# Designing a nanobody against a bacterial DUF3791 domain-containing protein

The starting design is a nanobody with this sequence: EVQLVESGGGVVQPGGSLRLSCAASGFTSSHYDFYWYRQAAGIERELIASIIGRDIRGYVDSVKGRFTISRDNSENTMYLQMNSLRAEDTGLYYCTAESDIVDRRTTRIVEYWGQGTLVTVSS

It sits against a largely helical surface of its target, a bacterial DUF3791 domain-containing protein: MDEKSQIIYMQTRLTRLAAERWKMSLPQVATLFEEKGVYHYIAKMWDLFHVEGDLAVLDDVKQYLDAKGATCG

Backbone model:
């Protein structure tokens, strides 16, 4: 699987994981992630994120969203 | 218009330290995220450090524990403290900034780049 596909797969996994852990619907999470640039952030941070577990990455994404003024969870 | 100017590069021996600065101008607020990239000869630029907002910091494994990114709250200046420098740290170091232009459907990301400052680690 090439790197671009691996990034997309992580973006997808994190959307599902966030929906579960933050008690949001998948469309709500997808809208939030698109509006706040989370998908771009994951791609940009790939060198840091691909060696971490999904929960650790989701924690980083939560901190990123908090810095952008979003409330989740 | 937003401009980023790096400084602090130079020649240093292995094991030495350098502090890079990135002076930002033209910003209207502190809503920018800042990044350091480096580029060795013949290699694509690599992200090495990030600071999101005021204090959320990230580092790639190759610099973790040796480099520290920071931001001056009273000035639009970002820093990269580089300790325990190695030959493989040699390269052109760029600071970058990203800002959000938020609308109802998507966030548009605008990315700004400095010109780079050269770091040479050699005995």
């Amino acid at each position: 699987m090439d790197e671009k596909s691996q990034i997309i797969y992580m973006q997808t996994r994190l959307t599902r994981l966030a929906a579960e852990r933050w008690k949001m619907s998948l469309p709500q999470v997808a809208t939030l992630f698109e509006e706040k640039g989370v998908y771009h952030y994951i791609a940009k941070m790939w060198d840091l994120f691909h060696v971490e577990g999904d929960l650790a990455v989701l924690d980083d994404v939560k901190q990123y969203l908090d810095a952008k003024g979003a409330t989740c969870g | 218009e937003v401009q980023l100017v790096e400084s602090g590069g130079g020649v240093v021996q292995p094991g030495g330290s350098l502090r890079l600065s990135c002076a930002a101008s033209g910003f209207t607020s502190s809503h920018y995220d800042f990044y350091w990239y480096r580029q060795a000869a013949g290699i694509e630029r690599e992200l090495i450090a990030s600071i999101i907002g005021r204090d959320i910091r990230g580092y790639v494994d190759s610099v973790k524990g040796r480099f520290t990114i920071s931001r001056d709250n009273s000035e639009n200046t970002m820093y990269l403290q580089m300790n325990s420098l190695r030959a493989e740290d040699t390269g052109l170091y760029y600071c970058t900034a990203e800002s959000d232009i938020v609308d109802r459907r998507t966030t548009r990301i605008v990315e700004y780049w400095g010109q780079g400052t050269l770091v040479t680690v050699s005995s």

All structures and outcomes here are model predictions, and experiments might show something different. Numbering runs sequentially along each chain, without an antibody scheme.

The binder surrounds the target's K44: E98 and E111 in CDR3 form salt bridges to it, Y35 in CDR1 lies against it, and framework Y37 adds a hydrogen bond. Binder D33 and D100 pair with a second target lysine, K68. CDR2 and the framework cover the target's Y41, M45, L48 and Q63, while CDR3 also reaches its H40 and E35.

1. What happens with I to V at position 52 and E to D at position 98? Predicted affinity holds about level, so the starting design remains the incumbent, our best so far. In CDR2, V52 keeps target Y41 and adds Y64. The shorter D98 loses packing against target H40 but retains the hydrogen bond to it and the salt bridge to K44.

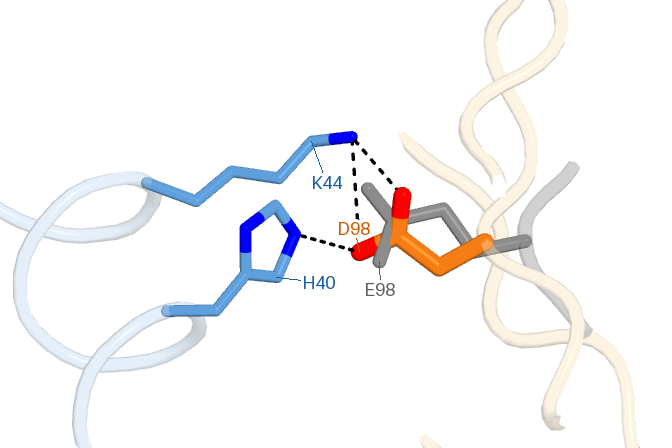
E to D at position 98, with the old side chain gray, the new one orange, and target H40 and K44 blue. These views use one predicted model apiece and draw its polar contacts as dashes; the discussion ignores those that don't recur across predictions.

2. How does a design fare with Y to I at position 35 and I to L at position 109? It is predicted to bind far worse. The original residues rest on target K44 and H40 respectively, and the variant has no reliable placement, so we cannot apportion the blame.

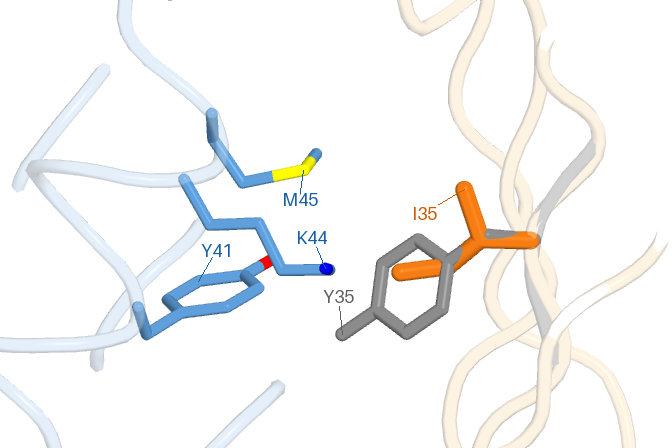
Y to I at position 35, overlaid on the earlier pose beside target Y41, K44 and M45.

3. What about G to V at position 58 with I to S at position 109? Predicted affinity falls sharply, and the pose becomes uncertain. G58 in CDR2 only grazes target L48, while I109 leans on H40. A small polar serine may give up that packing, though the valine could also be responsible.

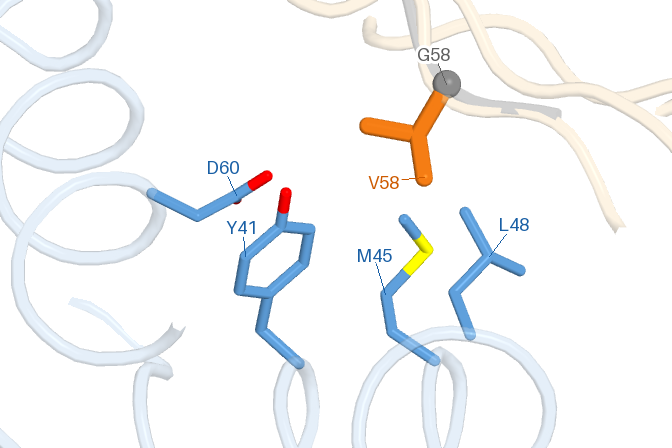
G to V at position 58, overlaid on the earlier pose near target Y41, M45, L48 and D60.

4. What follows from Y to A at position 35 and Y to T at position 59? The calculation strongly disfavors the pair and finds no convincing arrangement. Two aromatic rings disappear, one against target K44 and one skimming L48, and either loss could matter.

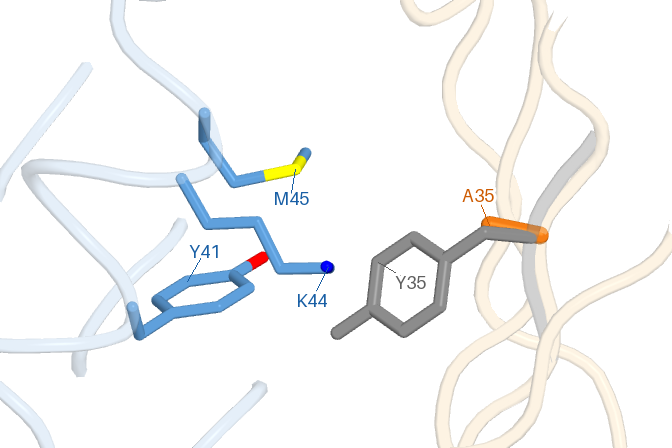
Y to A at position 35, placed on the earlier pose with target Y41, K44 and M45.

5. And E to K at position 98, alone? The modelled interface deteriorates badly, leaving no trustworthy pose. The glutamate hydrogen-bonds to target H40 and pairs with K44, so a lysine here probably turns attraction into repulsion.

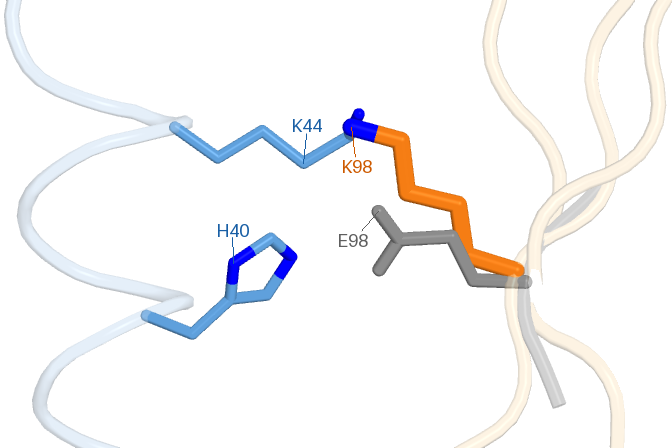
E to K at position 98, overlaid on the earlier pose beside target H40 and K44.

6. What do D to V at position 100 and T to E at position 106 do? Predicted affinity rises, and this design becomes the incumbent. Position 100 trades its salt bridge with target K68 for glancing contact with E35, K36, G37 and Y64. Position 106, formerly brushing E34, has no steady partner. Neighbouring binder T107 gains a hydrogen bond to the target's E34 backbone, so CDR3 may settle more comfortably, though neither replacement can claim the credit alone.

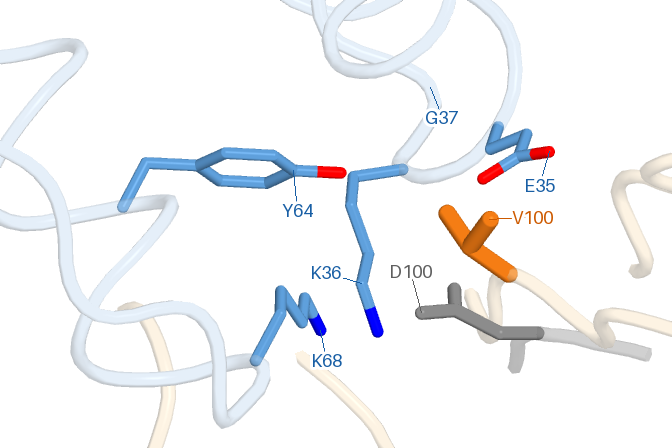
D to V at position 100, with target E35, K36, G37, Y64 and K68.

7. How about D to E at position 33, G to N at position 58 and E to M at position 98? This design is predicted to bind much worse and cannot be placed with confidence. Methionine cannot keep the salt bridge to target K44, a plausible cause, but the acid facing K68 and the glycine near L48 change too.

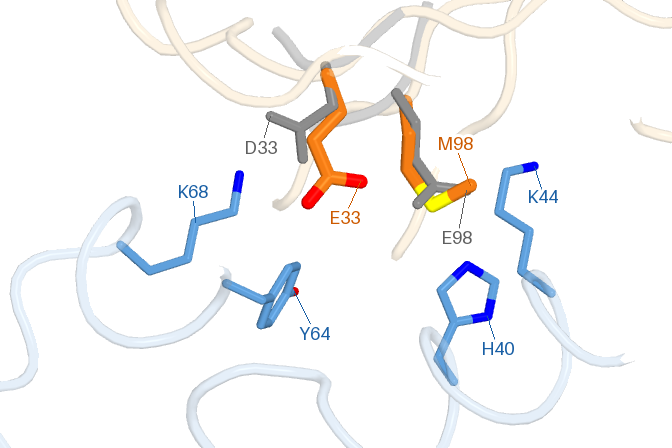
E to M at position 98 and D to E at position 33, on the earlier pose with target H40, K44, Y64 and K68.

8. What comes of T to R at position 107? Predicted affinity falls steeply, with no dependable pose. The threonine hydrogen-bonds to the target backbone at E34 and E35 and nestles against E35. A long arginine probably cannot fit so close in, even beside acidic residues.

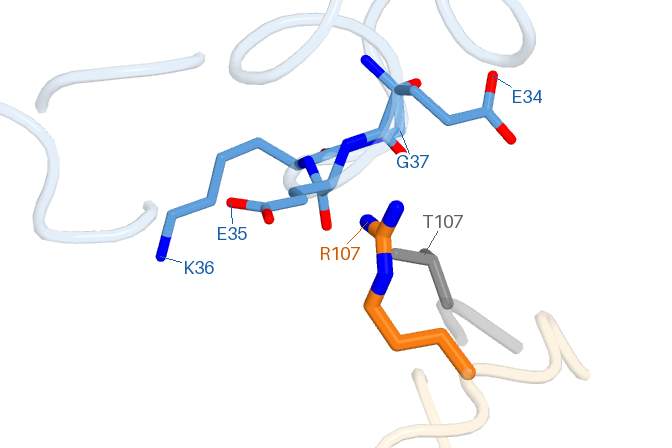
T to R at position 107, on the earlier pose with target E34, E35, K36 and G37.

9. Does I to V at position 109 change anything? The calculation is essentially indifferent, and the incumbent stays. Valine still rests on target H40, now joined by binder V100, which may offset T107 losing its hydrogen bonds to the target backbone.

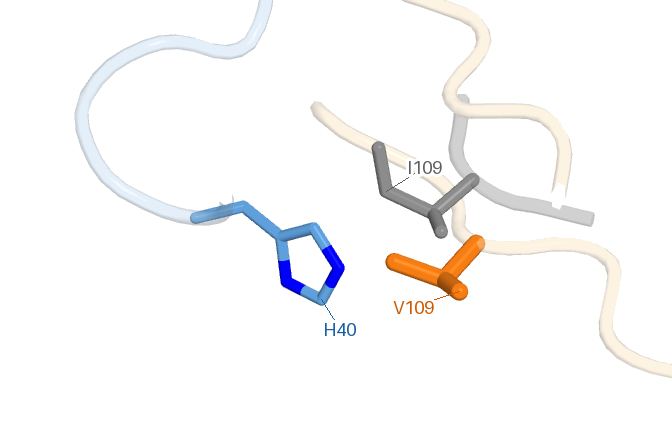
I to V at position 109, beside target H40.

10. What of H to W at position 31, Y to I at position 35 and I to M at position 52? The combination is heavily disfavored by the calculation. In the incumbent, H31 in CDR1 skims target K68, Y35 meets K44 and I52 meets Y41. Without a credible new pose, the contacts cannot single out a cause.

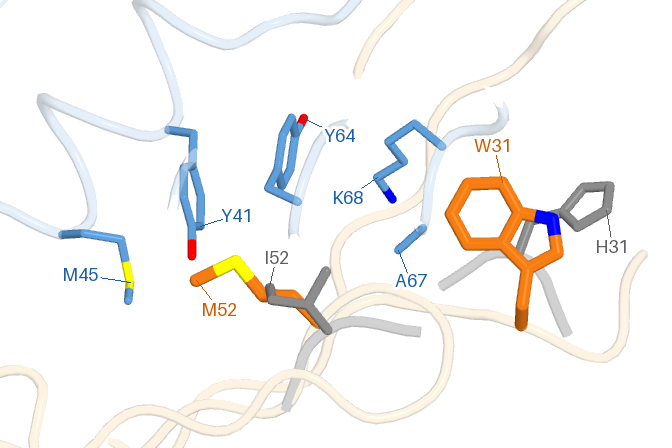
I to M at position 52 and H to W at position 31, on the earlier pose near target Y41, Y64 and K68.

11. Where do Y to N at position 35 and S to Y at position 50 lead? The modelled interface deteriorates severely, and no clear arrangement emerges. Asparagine removes the ring against target K44, while tyrosine may crowd the spot where CDR2's small serine meets M45.

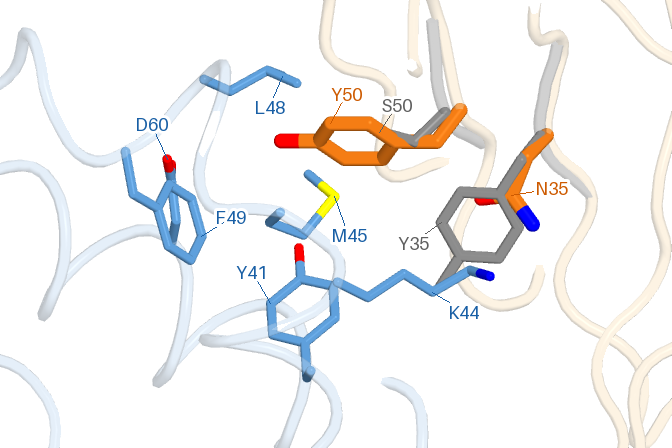
Y to N at position 35 and S to Y at position 50, on the earlier pose near target Y41, K44, M45 and L48.

12. What would you expect from D to N at position 33, S to F at position 50 and G to K at position 58? Predicted affinity falls a long way, and the placement is unreliable. The charge facing target K68 vanishes while larger side chains arrive near M45 and L48, and these effects cannot be separated.

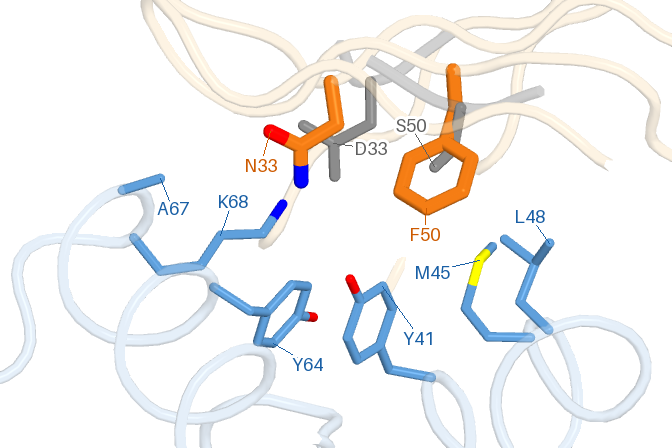
S to F at position 50 and D to N at position 33, with target residues including M45 and K68.

13. How do Y to E at position 35, S to V at position 50 and I to T at position 56 fare? The design is predicted to bind far worse, without a settled pose. The original residues lie against target K44, M45 and Q63 respectively. Placing an acid near a lysine, it seems, guarantees nothing.

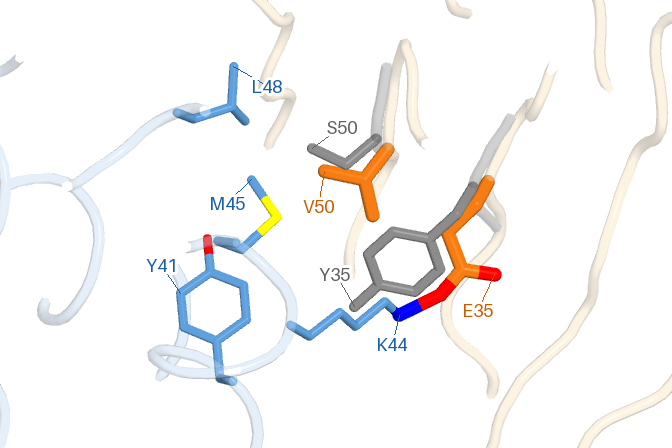
Y to E at position 35 and S to V at position 50, with target Y41, K44, M45 and L48.

14. And Y to F at position 59? The calculation strongly disfavors it and yields no reliable complex. Only a hydroxyl is removed, from a CDR2 residue that hardly reaches target L48, so the contacts do not explain this result.

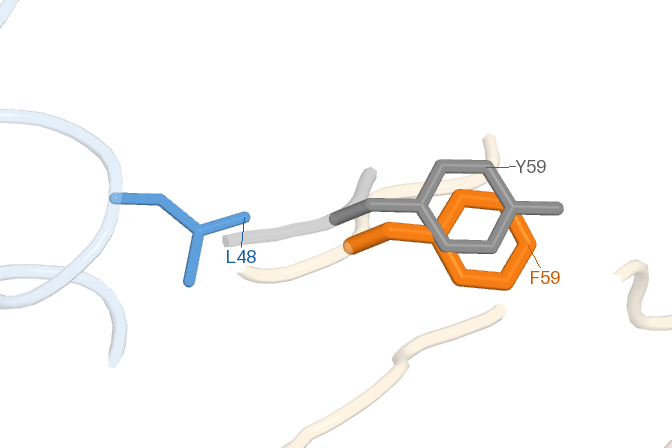
Y to F at position 59, beside target L48.

15. What does V to Y at position 102 do? The modelled interface improves, giving a new incumbent. Where valine only brushes target E35, the tyrosine in CDR3 lies against it. Its broader surface apparently outweighs the loss of binder T107's hydrogen bond to the E35 backbone.

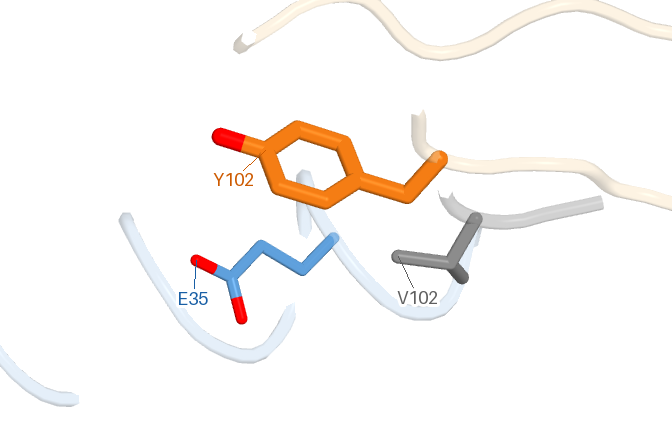
V to Y at position 102, beside target E35.

16. What happens with I to M at position 56, Y to L at position 102 and I to F at position 109? Predicted affinity falls sharply. M56 adds target D60 and Y64 to its contact with Q63, and F109 adds G37 to H40, but L102 loses hold of E35. That loss may contribute, though it is not isolated, and wider contact elsewhere does not rescue the design.

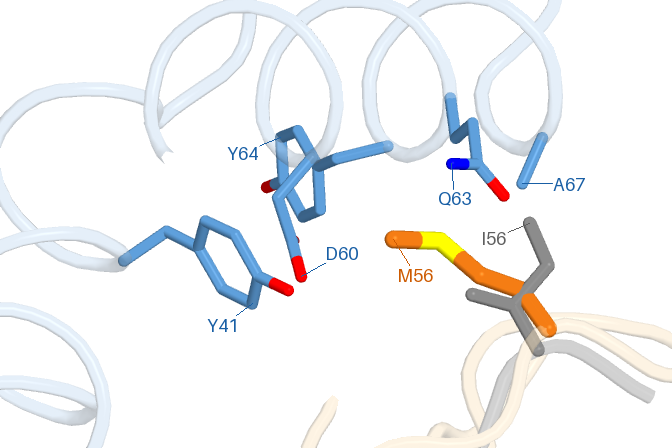
I to M at position 56, with target Y41, D60, Q63, Y64 and A67.

17. How about H to D at position 31, I to L at position 56 and G to K at position 58? This design is predicted to bind better and becomes the incumbent. Where glycine merely grazes target L48, K58 lies along M45, forms a salt bridge with D60 and hydrogen-bonds to Q63. L56 keeps Q63 and adds A67, while position 31 still only skims K68. Binder L47 loses its packing on target L48, as does S50 on M45. The lysine's reach and charge offer a likely explanation, but the replacements arrive together.

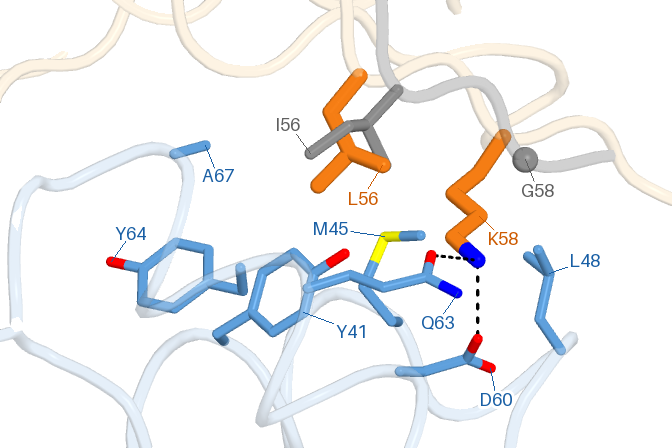
G to K at position 58 and I to L at position 56, with target residues including M45, D60, Q63 and A67.

18. What does E to D at position 98 do in this setting? Predicted affinity is about unchanged, so the incumbent keeps its glutamate. Aspartate gives up packing against target H40 and K44 but preserves the hydrogen bond and salt bridge. Binder Y35 gains contact with M45, and Y37 settles against K44, shifting its hydrogen bond to that residue's backbone.

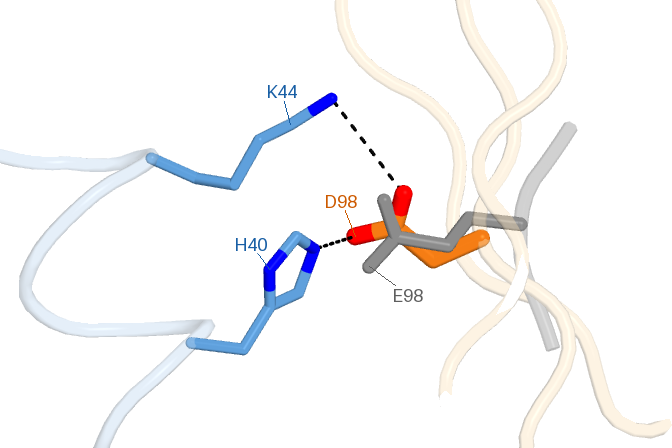
E to D at position 98, with target H40 and K44.

The best overall is design 17, which carries D31, L56, K58, V100, Y102 and E106. It has a confidently modelled interface and is predicted to bind far better than the start: EVQLVESGGGVVQPGGSLRLSCAASGFTSSDYDFYWYRQAAGIERELIASIIGRDLRKYVDSVKGRFTISRDNSENTMYLQMNSLRAEDTGLYYCTAESVIYDRRETRIVEYWGQGTLVTVSS

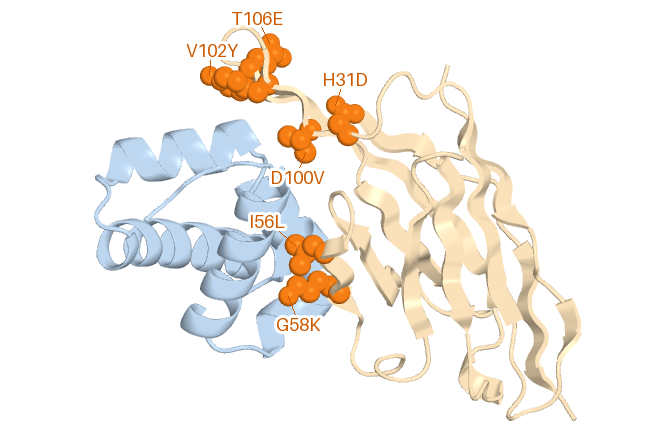
The final complex, with the target pale blue, the binder pale orange and side chains that differ from the start as orange spheres.

What, then, does this target want? The predictions favor acidic and aromatic side chains around its K44: glutamate or aspartate at binder position 98, supported by E111, Y35 and Y37. Binder D33 pairs with target K68, whereas the acid at position 100 appears dispensable. In CDR3, they favor isoleucine or valine at 109 against target H40, threonine at 107 by the E34 backbone, and tyrosine at 102, which both packs against and hydrogen-bonds to E35 in the final model. In CDR2, they favor aliphatic residues at 52 and 56, with lysine at 58 reaching target D60.

The predictions argue against lysine at binder position 98, arginine at 107 and, for unclear reasons, phenylalanine at 59. Every design that replaces binder Y35 or S50 also fares much worse, although always alongside other replacements, so keeping both is the cautious choice.